Designing a minibinder against a Deinococcus LprI-like protein

The starting design is a 64-residue minibinder that lays three helices and a short strand against a lysozyme inhibitor LprI-like N-terminal domain-containing protein from Deinococcus. All structures and binding outcomes here come from computation, not measurement.

Target sequence: MQRMLRNFTAAVLVAAGMTAGGTAQAQNNCNTPGNSFEDVYCLSKVFVKADDDLNVAYQKLLKRLSPRAQATLRRTQRAWVSARNTDCTATDSKMGDIIYIGCAVDRTTARTNFLNDRYRECISSGCQPAKLNE

Starting binder: MNVKVKKETYEIFEEGFDKGPIIPFTSIDKLLKSLKKILYGAKKEPTPEEFALLLIKEYEELTK

The binder's strand pairs with a target strand around Ile99. Its second helix rests on the target's Phe47 and Val48 and reaches the acidic Asp51 and Asp52, while its first and third helices meet the target's Phe37. Mutations are always in the binder, and each design is compared with the baseline, the best design so far.

What does K36A+P48A do? Predicted affinity falls. In the second helix, the binder's Lys36 forms salt bridges with the target's Asp51 and Asp52, which alanine cannot do. Ala48, in the third helix, keeps proline's contacts with the target's Phe37, Glu38 and Tyr41. The lost charge pairing is a plausible cause, though neither mutation is tested alone.

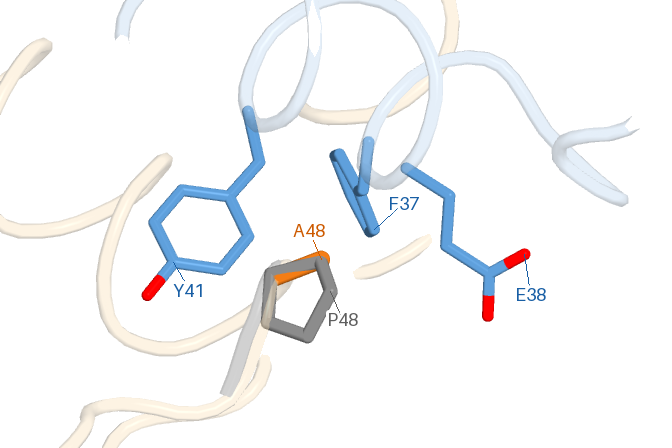
P48A beside target Phe37, Glu38 and Tyr41, with the old binder laid onto the new pose (old side chain gray, new orange, target residues blue). These views use one predicted model apiece and draw its polar contacts as dashes; the discussion ignores those that don't recur across predictions.

How does E15D+K19R+F51W fare? It scores about level with the baseline and is not kept. In the first helix, the binder's Asp15 gives up only a faint contact, and Arg19 adds a hydrogen bond to the target's Asp87 backbone. The larger Trp51, in the third helix, extends from the target's Tyr41 and Ser44 to Phe37 and Val40. Extra contacts need not bring a gain.

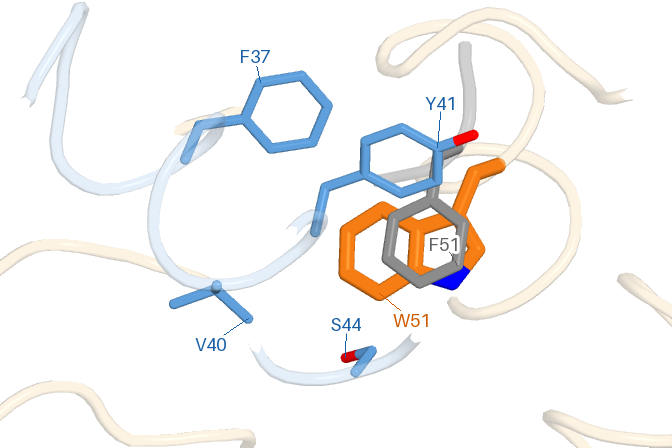
F51W with target Phe37, Val40, Tyr41 and Ser44.

What follows from E15L+P24N+F25L? Predicted affinity falls sharply. The binder's Leu15 lies against the target's Met95, and Asn24 trades proline's packing on that residue for a hydrogen bond to its backbone. Just past the binder's strand, Phe25 makes a backbone hydrogen bond with the target's Asp97 and packs against Ile99, but leucine only grazes them. The strand pairing may be fraying.

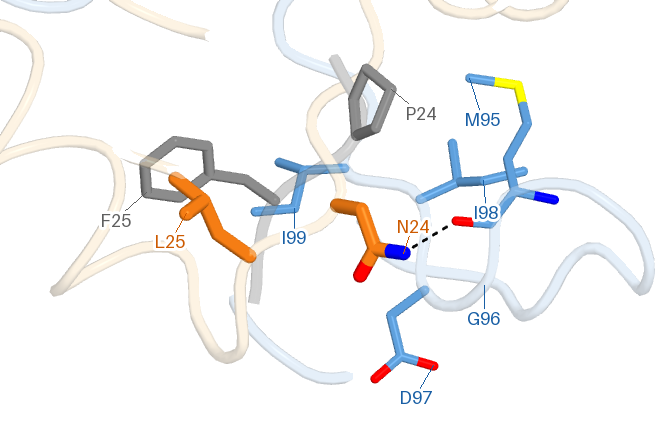
P24N and F25L near target Met95, Asp97 and Ile99.

And K19M+I23M? This design scores above the baseline and replaces it. The binder's Met19 leaves the target's Tyr100, while Met23, on the strand, keeps isoleucine's packing on the target's Val40 and Ile101 and its backbone bond to Ile99. The pose shifts, bringing the binder's Phe17 onto the target's Phe37 and Val40 and letting binder Asp18 hydrogen-bond to target Ser36. This reseating of the first helix may explain the gain.

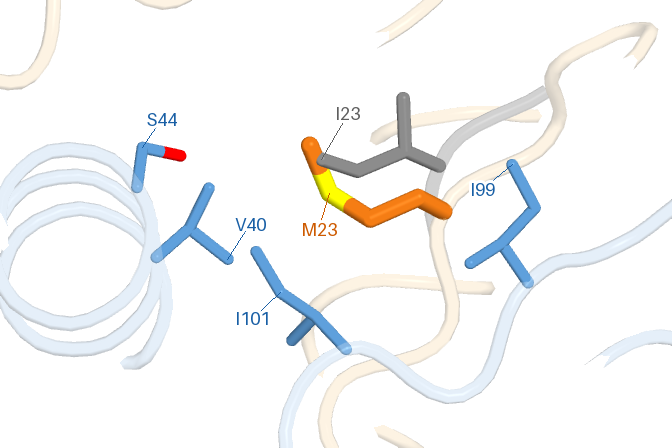
I23M among target Val40, Ser44, Ile99 and Ile101, with the old binder laid onto the new pose.

Where does P48G+E50P lead? To a fall in predicted affinity. With no side chain, the binder's Gly48 hardly reaches the target's Phe37, Glu38 and Tyr41, and nearby binder Pro46 loses its hold on Tyr41. Position 50 has no lasting target contact either way, but proline there could distort the third helix.

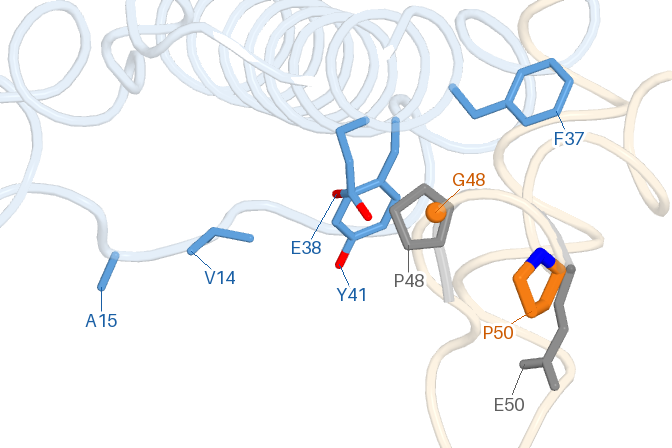
P48G and E50P with target Phe37, Glu38 and Tyr41.

What about E14D+P46S? It scores far below the baseline. The binder's Glu14 lies against the target's Phe37, a contact the shorter aspartate loses. In the loop before the third helix, Ser46 keeps the backbone bond to the target's Tyr41 but loses proline's packing on Tyr41 and Met18. The pose shifts, undoing the new contacts of the binder's Phe17 and Asp18, which may add to the cost.

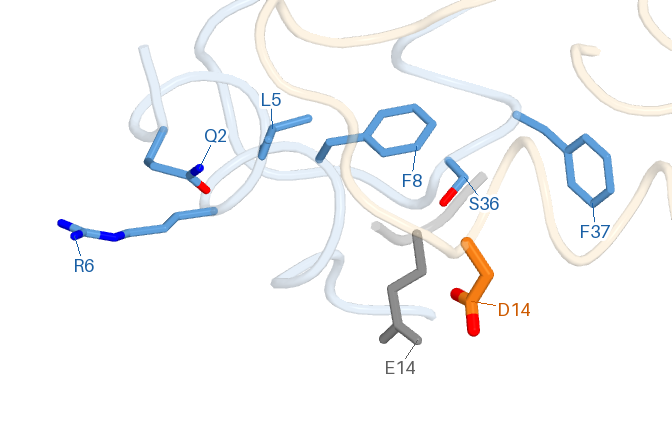
E14D near target Ser36 and Phe37.

How does M23I+P48A+F51L compare? Predicted affinity falls. The binder's Ile23 and Ala48 keep their predecessors' partners, but Leu51 touches only the target's Tyr41, where phenylalanine also reaches Ser44. The pose moves, and binder Glu14 and Phe17 come off the target's Phe37. Thinner cover of these aromatic rings is a possible reason.

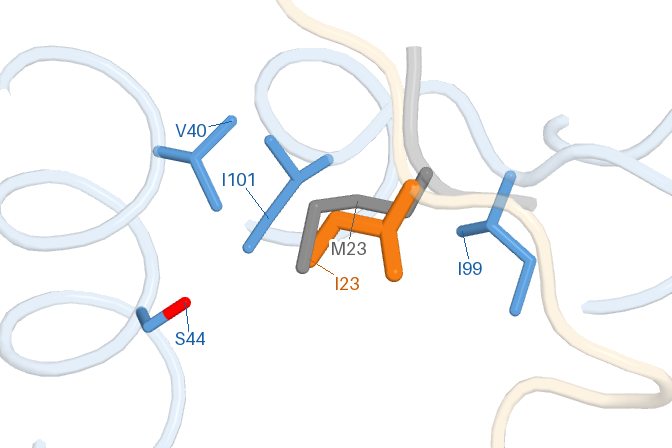
M23I with target Val40, Ser44, Ile99 and Ile101.

What comes of K7Q+L35V+P48I? The design scores below the baseline. Binder position 7 stays away from the target, Val35 still meets the target's Ser44 and Val48, and Ile48 keeps proline's partners. However, the binder's Leu39 and Tyr40 both lose the target's Val48, so the second helix may sit less snugly with the shorter valine.

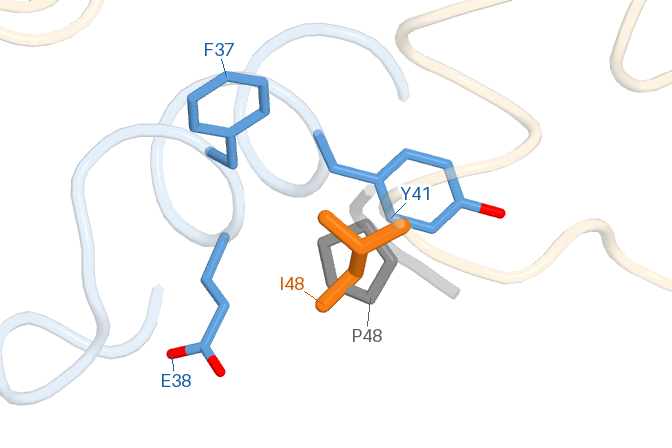
P48I against target Phe37, Glu38 and Tyr41.

What is the effect of L32Y+A42V? Predicted affinity falls a long way. Position 42, in a binder loop, stays clear of the target. In the second helix, Tyr32 keeps leucine's contacts with the target's Phe47 and Asp51, adds Val48 and hydrogen-bonds to Asp52. Yet the pose shifts and the binder's Lys36 loses its salt bridge to Asp51, suggesting that the ring is too bulky here.

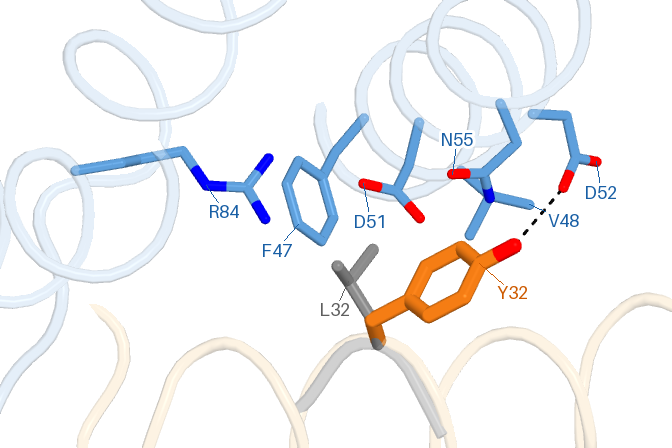
L32Y beside target Phe47, Val48, Asp51 and Asp52.

How does I12L+F17L+L39V turn out? It scores below the baseline. In the first helix, the binder's Leu12 still meets the target's Met95, and Leu17 still meets Phe37 and Val40, though the pose moves. The clearest loss is in the second helix: Leu39 reaches the target's Met18, Lys45 and Val48, whereas valine just brushes Val48 and may be too short.

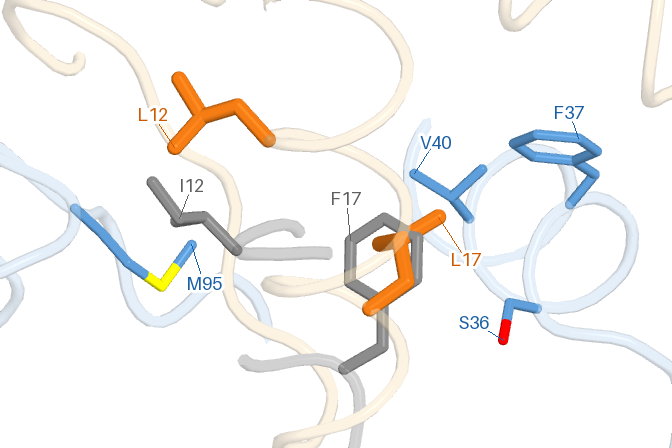
F17L and I12L with target Ser36, Phe37, Val40 and Met95.

What happens with M1F+F51M? Predicted affinity falls. The binder's first residue has no stable target contact in either form. Met51 keeps the target's Tyr41 and Ser44 and adds Val40, but the pose shifts and binder Phe13 takes over from Phe17 on the target's Phe37 and Val40. Since tryptophan is tolerated at 51, while the leucine and methionine designs both lose ground, a ring may suit the target's Tyr41 best.

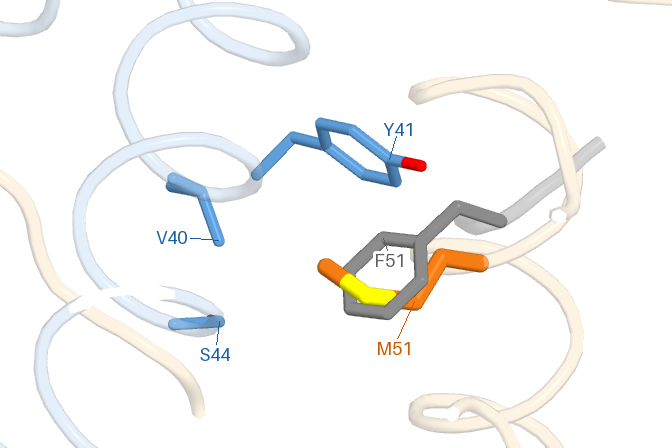
F51M with target Val40, Tyr41 and Ser44.

And F25L+L35F+L53M? This design scores far below the baseline. The binder's Phe35 adds the target's Phe47 to leucine's partners, and position 53 remains outside the interface. Leu25 loses both the backbone bond to the target's Asp97 and the packing on Ile99, and binder residues 22 and 23 each lose a contact. Suspicion falls on F25L again, although crowding by Phe35 could contribute.

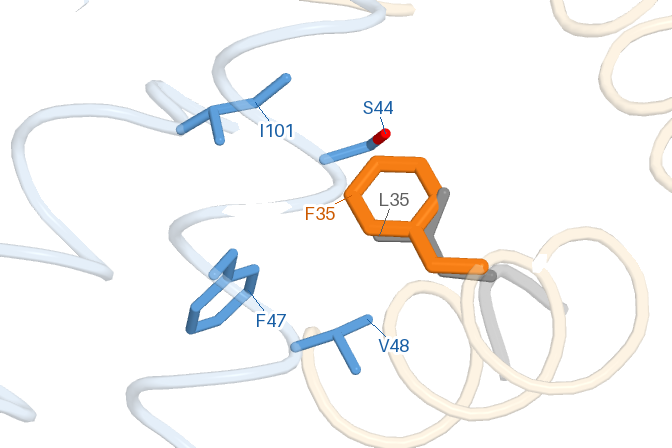
L35F near target Ser44, Phe47, Val48 and Ile101.

What does M23Y+E50M bring? Predicted affinity holds about steady, and the baseline stays. The binder's Tyr23 keeps methionine's contacts and adds hydrogen bonds to the target's Ser44 and the Val40 backbone, while position 50 stays out of contact. The site seems to have room for a ring, but burying a hydroxyl may cost about what its bonds return.

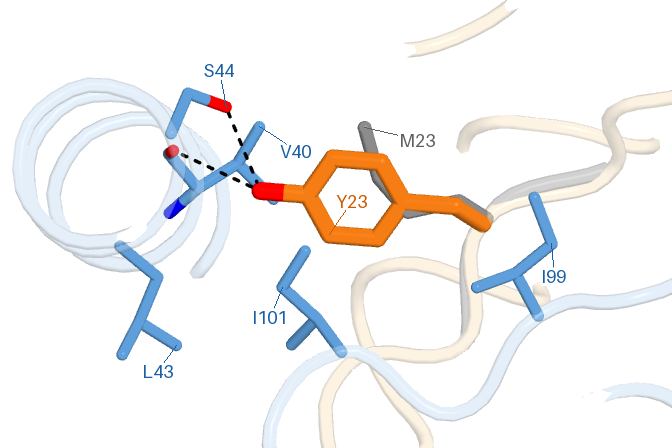
M23Y among target Val40, Ser44, Ile99 and Ile101.

How does P21G+M23I+E49K do? Predicted affinity rises, making this the new baseline. Just before the binder's strand, Pro21 packs against the target's Val40 and Leu43. Glycine gives that up and, in a shifted pose, makes a backbone hydrogen bond with the target's Ile101. Binder Ile23 keeps the same partners, and Lys49, like the glutamate before it, only skims the target's Phe37. Glycine's flexibility may ease strand pairing, but the credit cannot be separated among the three mutations.

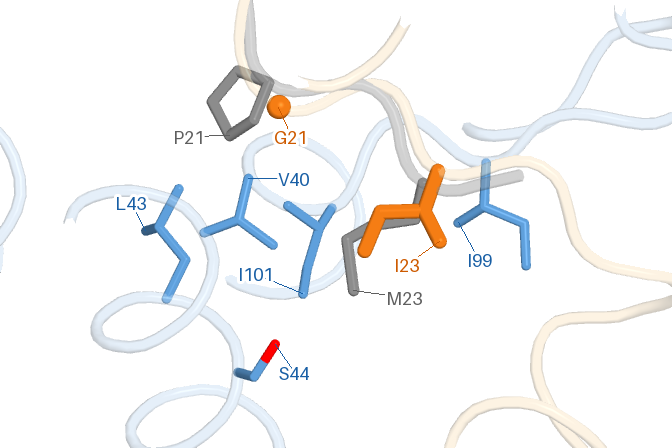
M23I and P21G with target Val40, Leu43, Ile99 and Ile101.

What results from E15D+F25L? A steep fall in predicted affinity. In this baseline the binder's Glu15 forms a salt bridge with the target's Lys94, which the shorter aspartate loses. Leu25 again loses the target's Asp97 and Ile99, and the pose shifts, taking binder Tyr10 and Glu14 off the target's Phe37. F25L, though never tested alone, is the common thread with two earlier large falls.

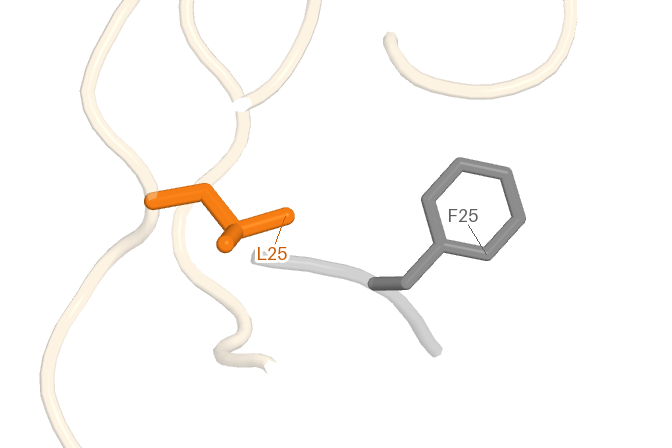
F25L, with the old binder laid onto the new pose and no target residue close enough to draw.

What about E15L+F25Y+L32I? It scores about the same as the baseline, which is retained. The binder's Leu15 swaps the salt bridge for packing on the target's Lys94 and Met95, and Ile32 keeps leucine's contacts with the target's Phe47 and Asp51. Tyr25 preserves both the backbone bond to the target's Asp97 and the packing on Ile99. This suggests that the ring at 25 matters more than the charge at 15.

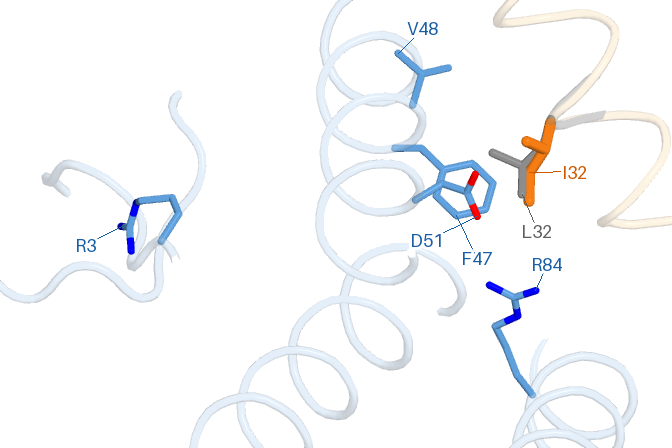
L32I beside target Phe47, Val48 and Asp51.

The best design overall comes from K19M+I23M followed by P21G+M23I+E49K. Position 23 returns to isoleucine, leaving a net change of K19M+P21G+E49K, and predicted affinity is far above that of the start, with a confidently modelled interface.

Final binder: MNVKVKKETYEIFEEGFDMGGIIPFTSIDKLLKSLKKILYGAKKEPTPKEFALLLIKEYEELTK

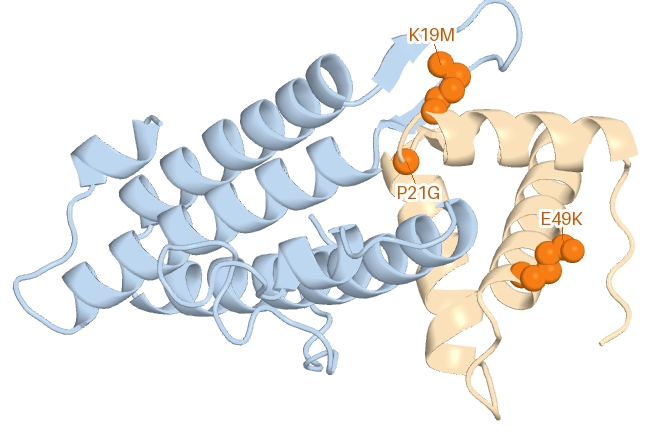
The whole final complex, target pale blue and binder pale orange, with side chains that differ from the start as orange spheres.

What does this target want? Although the mutations come in groups, the predictions favor a binder whose backbone pairs with the target's Asp97, Ile99 and Ile101. That goes with glycine at binder position 21, isoleucine, methionine or tyrosine at 23, and above all an aromatic ring at 25, where leucine is best avoided.

Along the binder's second helix, they favor medium-sized aliphatic side chains against the target's Phe47 and Val48: leucine or isoleucine at 32, and leucine at 35 and 39. Binder Lys36 complements the target's Asp51 and Asp52. Designs with rings at 32 or 35, or valine at 35 or 39, score lower.

Around the target's Phe37 and Tyr41, the predictions favor keeping the binder's Glu14 and Phe17, prolines at 46 and 48, and an aromatic residue at 51. Added contacts count for little when they come at the expense of this existing fit.